# An antibody Fv against competence protein ComFB

The target was competence protein ComFB from Piscirickettsiaceae, possibly a single domain of it.

Target sequence: MAMDTVHNYYERLIFNEIKEKYGDNIDENQAADMACIALNRIAPRYIRYDIDMSFYMSTDEHWEIQKRVTKAVKKAYKKVKD

Starting Fv, numbered sequentially along each chain: VH: QVQLQESGPGLVKPSETLSLTCTVSGGSISLFIDSLGWIRQPPGKGLEWIGSIHFAGFTLYNPSLKSRVTISVDTSKNQFSLKMNSMTAADTAVYYCARERLTKKKKKKKERGGLDTYWGQGTLVTVSS VL: QSALTQPPSVSGAPGQRVAISCTGSSAEIRLSKFLHWYQQLPRTAPKLLIYGVSNRASGVPDRFSGSQSGTSASLVITGLQPEDEADYFCQSIDAETYALVFGTGTKVTVL

Here is the predicted structure of the unmutated complex.
């Protein structure tokens, strides 16, 4: 369904960062809390297809998105551990 | 000194499933800045892209192979894998794993995006009765 | 299915200039940041020479250059040397399917 494709581009990026960098140090509830905290720290980018954004995005823009995700998830981790 | 190495069987029977693993050493995998791919080359012929896990972690497949190919990654093991079902003699080829990494390159006082690539040495997979 | 067509072979004497064309539909060529050239020496994996039409990869001599005009791309080797004898492949992306597409390959022979 067309509406099922609508999502925030940052969702997959944030979920992957949480799992790959912090997964060994957190439980499922902490991961979910981190996702909420991190997603709320980044202005959403609603799109239908990740591939369109990824292929047309400049390398500089790609690096900036990586920095935003890394920073937001790091701050979320500190919040769930304090 | 990033290195990629394919591992898996060199001989597969017709109709069976090929499983290959690529191990990355000398560095880590990043789903944000890496594209991780599988490419094959029949002996004496050209290169055919099989599929990739593209930057930001979504997977793309060659449309002609999509129905029988699965690519996966385990970043904690620095490995990514290929499964290809229903092998036939036409699938005999050297199979390569490859990583493309987005980099920052300095050029004339500006920091600009660049690309580094790393390929495995390749592994011959023969499909024969 | 998308295809990128290259001449099967080109040749030149040492010191000369050779050019290799890569031609496809406008969909494949319009994504020029994905237009790459690879060199493949016998029994080895391909090596990136040029990325994004004209950017030389690290360690690639400046006698290798790339360009694009419309639906056609070109790799030029000036000052041809014996070690340049290899197969050369272009690569791009089908803009409609996002599939990676390799060219048919060109064997460069140094006379």

All structures and binding outcomes described here were predicted by computation, and none came from an assay.

## The surface around target Ile51 and Phe55

The first round put arginine in place of VH Phe58, a CDR-H2 residue that packed against target Arg12, Asp50, Ile51 and Ser54. The replacement was predicted to make the Fv bind worse, and the starting sequence remained the working design. No reliable pose emerged. A flexible, charged side chain was probably a poor substitute for the ring against Ile51, and may have been repelled by Arg12.

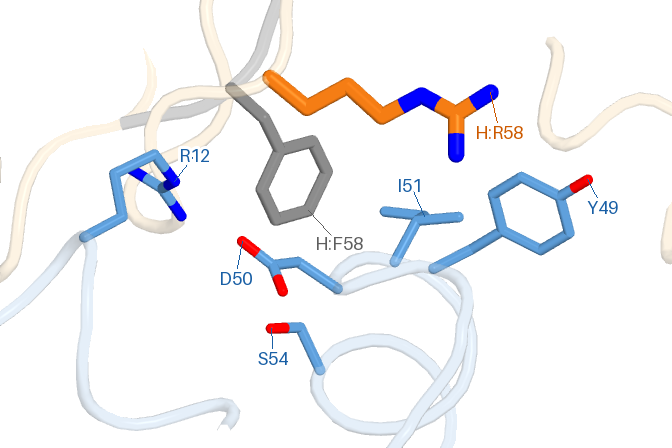
Arginine (new side chain, orange) in place of VH Phe58 (old side chain, gray), with target Arg12, Asp50, Ile51 and Ser54 (blue). Throughout, dashed lines are the polar contacts of just the one model drawn; the text goes by what most predictions agree on, which may be fewer bonds.

Round 2 tried tryptophan in place of VL Tyr98, which reached from CDR-L3 to lie against target Ile51 and Phe55 and hydrogen-bond to Asp52. The computed verdict was weaker binding, and tyrosine stayed. The variant could not be placed with confidence, but the larger indole, lacking tyrosine's hydroxyl, may have been unable to combine the packing with the polar contact.

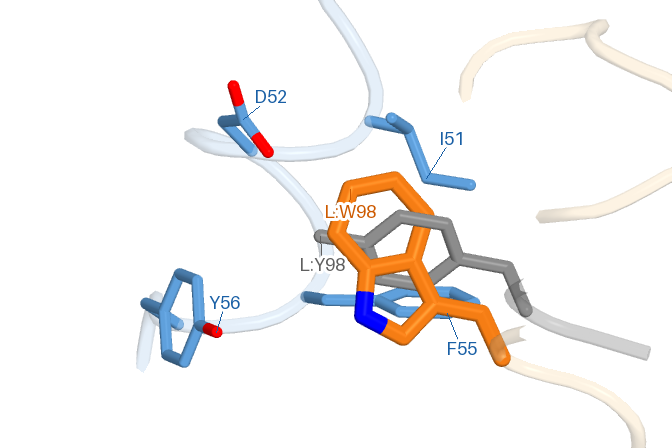
Tryptophan in place of VL Tyr98, with target Ile51, Asp52, Phe55 and Tyr56.

Round 3 put phenylalanine in place of VL Lys33. This CDR-L1 lysine rested on target Phe55 and hydrogen-bonded to the backbone of Phe55 and Met57. With phenylalanine included, the Fv was expected to underperform the working design, which went unchanged. The binding geometry was uncertain. Exposed backbone carbonyls favor a hydrogen-bond donor, and a phenyl ring presumably left them without one.

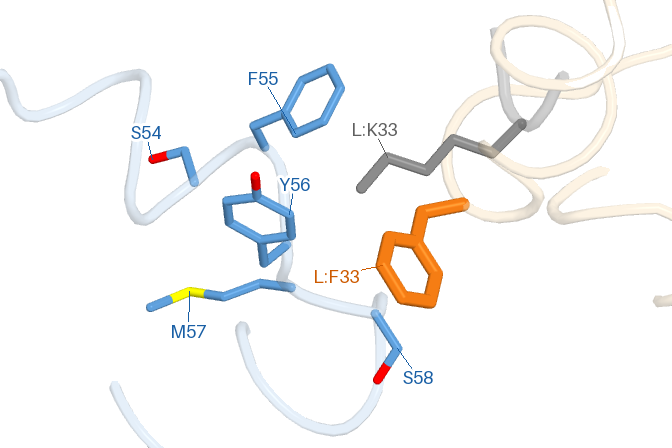
Phenylalanine in place of VL Lys33, with target Ser54 through Ser58.

Round 4 placed leucine in place of VL Tyr98, the neighbor of target Ile51, Asp52 and Phe55. This weakened predicted affinity and was not kept. No dependable pose was found. Since both a larger and a smaller hydrophobic residue had fallen short, the site seemed to favor tyrosine's particular shape and its hydroxyl near Asp52.

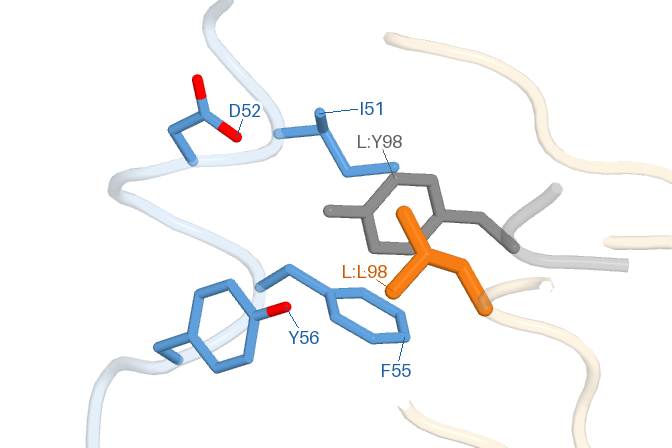
Leucine in place of VL Tyr98, with target Ile51, Asp52, Phe55 and Tyr56.

## Target His62, the adjoining loop and the face opposite CDR-H2

Round 5 introduced tryptophan in place of VH Phe55, a CDR-H2 residue that only grazed target Ser54 and His62. Predicted affinity stayed about level with that of the working design, so phenylalanine was retained. The indole packed on His62, VH Gly113 gained a backbone hydrogen bond to target Asp60, and VL Lys33 met target Met57. However, VH His54 lost its hydrogen bond to target Ser54, and VH Phe58 left target Arg12. Gains and losses apparently cancelled.

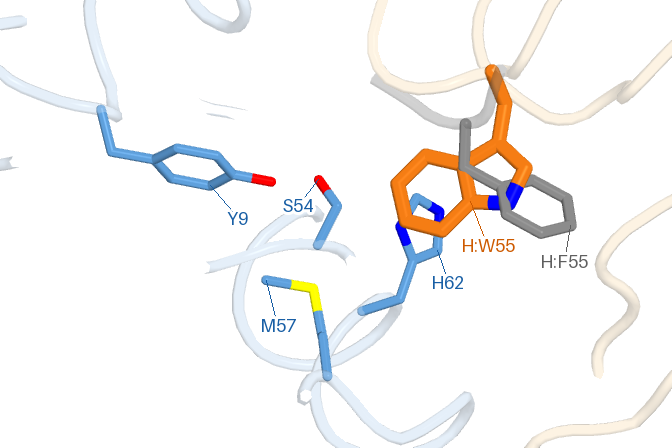
Tryptophan in place of VH Phe55, with target Tyr9, Ser54, Met57 and His62.

Round 6 put asparagine in place of VH Leu102, which packed from CDR-H3 against target Thr59 and His62. In the prediction, this made the Fv bind worse, and leucine stayed. The variant's pose was unresolved. Asparagine resembles leucine in outline, but its amide is costly to strip of water, so the position probably depended on nonpolar contact.

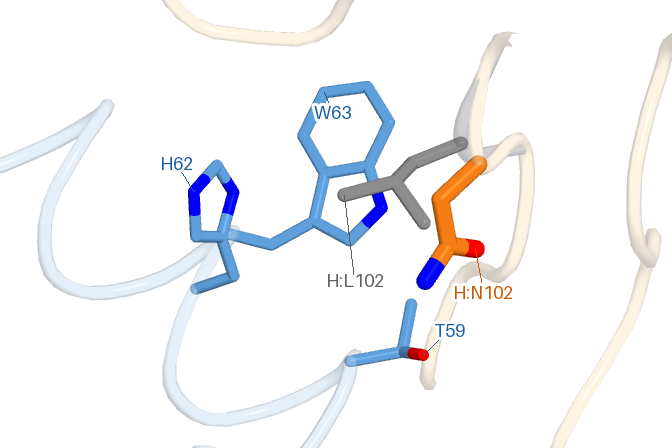
Asparagine in place of VH Leu102, laid onto the earlier design's pose, with target Thr59, His62 and Trp63.

Round 7 tried glutamine in place of VL Lys33, the partner of the target backbone at Phe55 and Met57. The computed call was no real difference, and lysine was retained. Without a trustworthy pose, the new contacts were unknown. Glutamine, unlike phenylalanine, can donate hydrogen bonds from a flexible side chain, which suggested that this ability mattered more than positive charge.

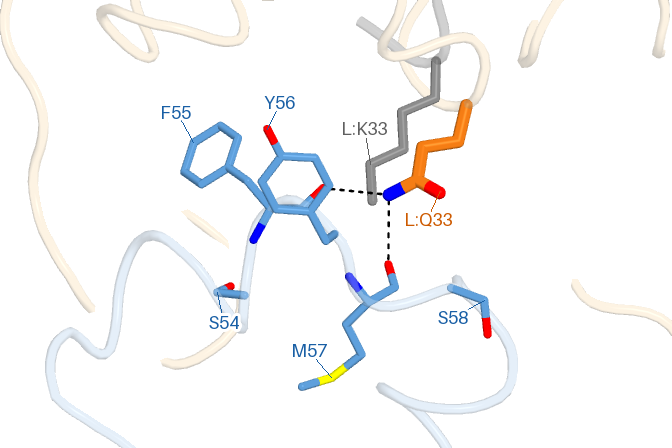
Glutamine in place of VL Lys33, with target Ser54 through Ser58.

Round 8 placed aspartate in place of VH Ala56, a CDR-H2 residue in light contact with target Tyr9, Arg12, Leu13 and Asn16. An Fv carrying it was predicted to trail the working design, and it was set aside. No convincing pose resulted. Although Arg12 offered an opposite charge, a carboxylate confined beside Tyr9 and Leu13 may have cost more than any pairing could repay.

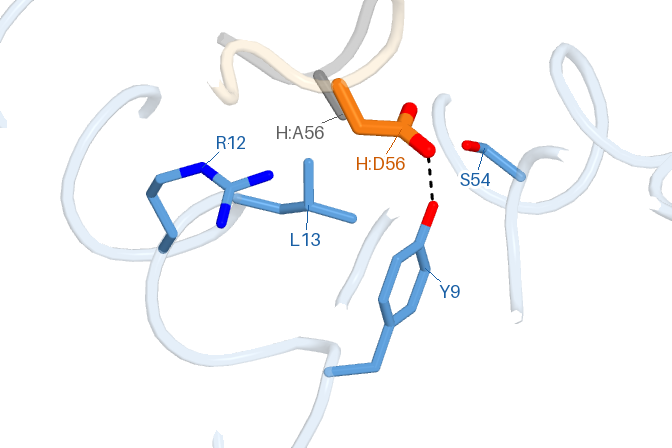
Aspartate in place of VH Ala56, with target Tyr9, Arg12, Leu13 and Ser54.

Round 9 put aspartate in place of VH His54, the CDR-H2 residue hydrogen-bonded to target Ser54. This replacement lowered modelled affinity, so histidine stayed. The complex could not be modelled with confidence. Aspartate can accept a hydrogen bond from serine, but a short, charged group probably sat poorly near the nonpolar target residues Ile51 and Phe55.

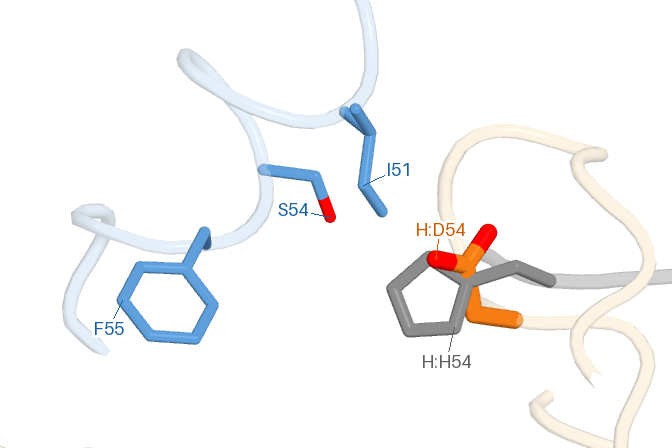
Aspartate in place of VH His54, with target Ile51, Ser54 and Phe55.

## Target Phe55 between the two chains

Round 10 introduced tyrosine in place of VL Ile93, a CDR-L3 residue that packed on target Phe55. Predicted affinity increased relative to the working design, and the variant took over that role. Tyrosine reached target Ile51 and Tyr56 as well as Phe55, and the pose shifted. VH Ser30 and the backbone of VH Leu31 now hydrogen-bonded to target Glu20, while VH Phe58 gave up target Arg12 and met Phe55. The hydrogen bonds from VH His54 to target Ser54 and from VL Lys33 to the Phe55 backbone were lost. Broader coverage of the hydrophobic patch was the likely benefit, though the shift may have contributed.

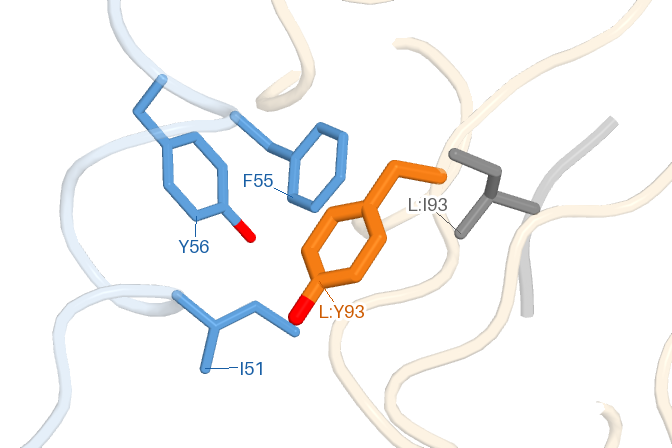
Tyrosine in place of VL Ile93, with target Ile51, Phe55 and Tyr56.

Round 11 tried asparagine in place of VH His54, which in the shifted pose lay against target Phe55. The replacement was predicted to make the Fv bind far worse, and it was dropped. No credible pose was obtained. Because neutral asparagine had fared poorly too, charge alone seemed an insufficient explanation for the aspartate result. Both residues probably offered too little nonpolar surface to Phe55.

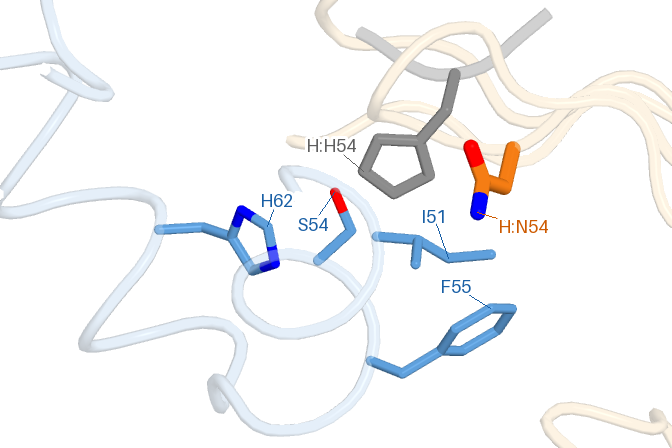
Asparagine in place of VH His54, with target Ile51, Ser54, Phe55 and His62.

## The helical sites at target Trp63 and Arg12

Round 12 put valine in place of VH Thr103, a CDR-H3 residue that just brushed target Trp63. The computed verdict was better binding, and valine joined the working design. Its contact with Trp63 remained marginal, while elsewhere VL Ser32 gained a hydrogen bond to the backbone of target Phe55. The local contacts did not explain the gain. Exchanging a hydroxyl for a methyl group may have subtly altered the loop's conformation.

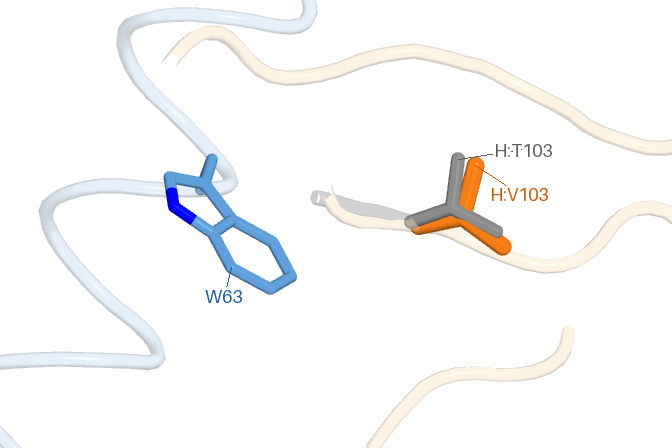
Valine in place of VH Thr103, with target Trp63.

Round 13 placed glutamate in place of VH Gly57, whose backbone in CDR-H2 hydrogen-bonded to target Arg12. With glutamate present, the Fv was expected to fall behind the working design, so glycine stayed. Glutamate packed on Arg12 without forming a salt bridge, and the backbone bond disappeared. VL Lys33 gained a salt bridge to target Glu61, but VH Ala56 left target Tyr9, and hydrogen bonds from VH Phe32 to target Gln66 and from VL Ser32 to target Phe55 were lost. Adding a side chain may have strained a turn suited to glycine.

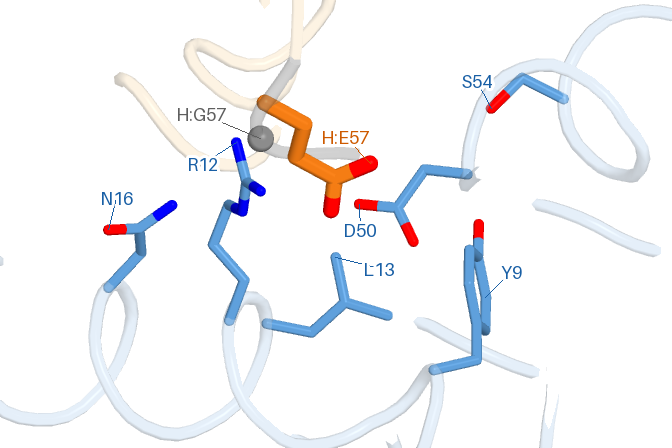
Glutamate in place of VH Gly57, with target Tyr9, Arg12, Leu13 and Asn16.

Round 14 tried asparagine in place of VH Gly57, again at the backbone contact with target Arg12. This reduced predicted affinity and was not adopted. The hydrogen bond survived, although VL Leu31 lost its packing on target Tyr56. Keeping the bond was therefore not enough, and the two replacements together suggested a need for glycine's small size or backbone freedom.

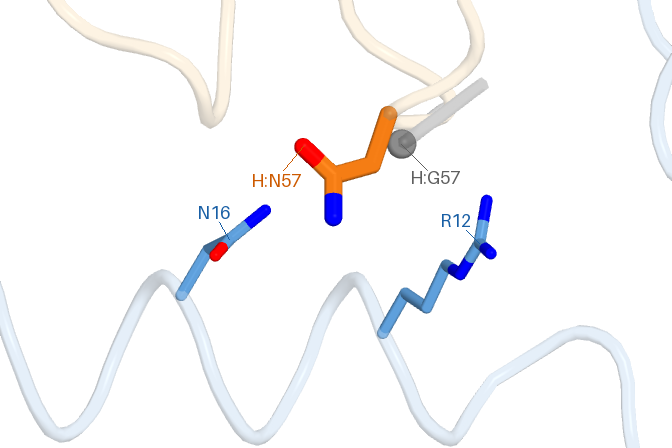
Asparagine in place of VH Gly57, with target Arg12 and Asn16.

Round 15 put glutamate in place of VH Lys104, a CDR-H3 residue lying against target Trp63. Modelled affinity decreased relative to the working design, which kept its lysine. Glutamate still packed on Trp63, but other CDR-H3 contacts gave way: VH Glu111 lost its hydrogen bond to Trp63, and VH Gly113 and Leu115 lost their hold on target Thr59. The charge reversal may have unsettled the loop, and an anion is generally a poorer partner than lysine for an indole face.

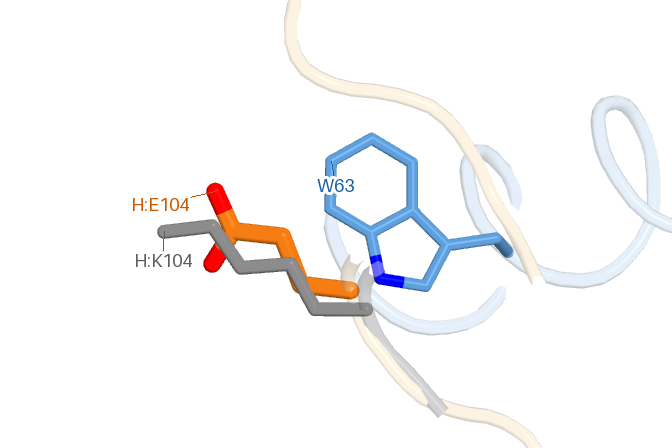
Glutamate in place of VH Lys104, with target Trp63.

## CDR-H1 and CDR-H2 against the target helices

Round 16 introduced asparagine in place of VH Phe32. This CDR-H1 residue packed against target Leu13, Glu17, Gln66 and Val69, and its backbone hydrogen-bonded to Gln66. The replacement was predicted to make the Fv bind far better, and it entered the working design. Asparagine packed on target Leu13 and Asn16, hydrogen-bonding to the backbone of the former and to the latter. VH Leu31 gained packing on Asn16, VH Ile33 met Gln66, and VH His54 recovered its bond to target Ser54. VH Ala56 and Leu102 lost contact with target Tyr9 and Gln66, respectively. The compact amide probably let CDR-H1 settle against the helix more precisely than the bulky ring had allowed.

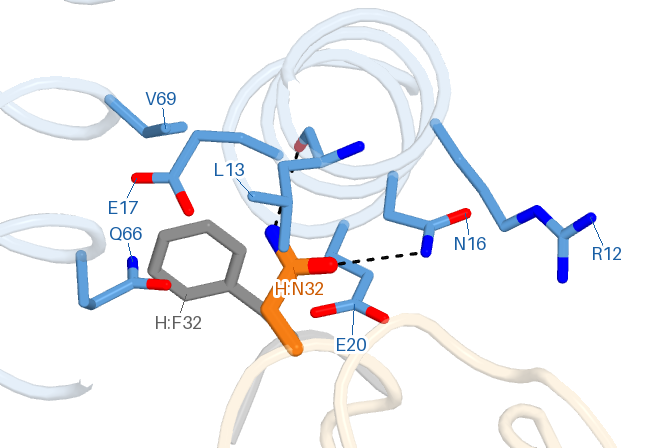
Asparagine in place of VH Phe32, with target Leu13, Asn16, Glu17, Gln66 and Val69.

Round 17 tried isoleucine in place of VH His54, which now both hydrogen-bonded to target Ser54 and packed on target Phe55. The computed call was essentially no difference, and histidine was retained. Isoleucine kept the packing without the hydrogen bond. VH Phe55 met Ser54 and VH Ala56 engaged target Arg12 and Asn16, while VH Phe58 lost target Asp50, Ser54 and Phe55. Set beside the aspartate and asparagine results, this suggested that covering target Phe55 mattered more than bonding to Ser54.

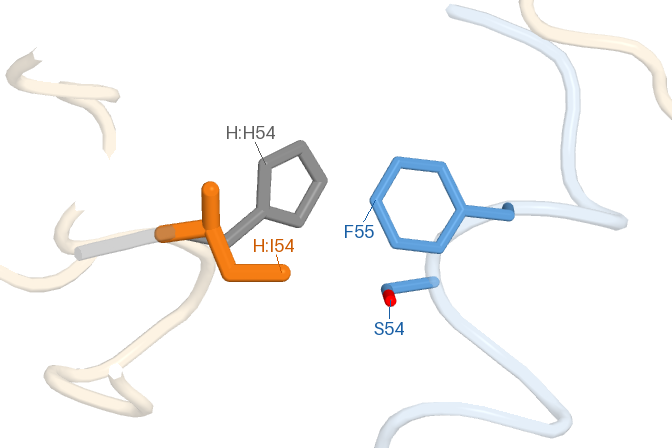
Isoleucine in place of VH His54, with target Ser54 and Phe55.

## The interface as a whole

The best design overall came from round 16 and carried VL Tyr93, VH Val103 and VH Asn32. It had a confidently modelled interface and was predicted to bind far better than the starting Fv.

Final sequence: VH: QVQLQESGPGLVKPSETLSLTCTVSGGSISLNIDSLGWIRQPPGKGLEWIGSIHFAGFTLYNPSLKSRVTISVDTSKNQFSLKMNSMTAADTAVYYCARERLVKKKKKKKERGGLDTYWGQGTLVTVSS VL: QSALTQPPSVSGAPGQRVAISCTGSSAEIRLSKFLHWYQQLPRTAPKLLIYGVSNRASGVPDRFSGSQSGTSASLVITGLQPEDEADYFCQSYDAETYALVFGTGTKVTVL

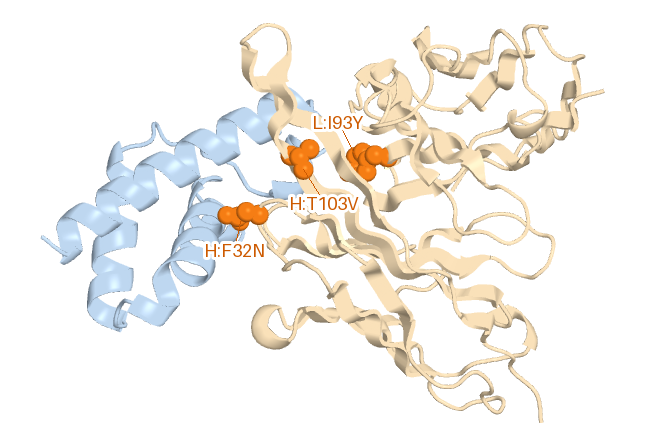
The final complex, with the target in pale blue, the Fv in pale orange and side chains that differ from the start as orange spheres.

The predictions favored aromatic and nonpolar cover for target Ile51, Phe55 and Tyr56, supplied chiefly by VL Tyr93, VL Tyr98 and VH Phe58. VH position 54 accepted histidine or isoleucine, and VL position 33 suited a flexible hydrogen-bond donor beside the target loop. At target Leu13 and Asn16, a small amide at VH position 32 was strongly preferred to phenylalanine, with VH Ser30 and Leu31 engaging target Glu20 nearby. Along target Thr59, His62 and Trp63, the favored CDR-H3 residues were VH Leu102, Val103 and Lys104, while VH Arg112 paired with target Asp60.

The predictions argued against short polar residues at VH positions 54 and 102, side chains at VH Gly57, arginine at VH position 58, phenylalanine at VL position 33, and exchanging VL Tyr98 for tryptophan or leucine. They also disfavored acidic residues at VH positions 54, 56, 57 and 104, even where a positive target residue lay close by.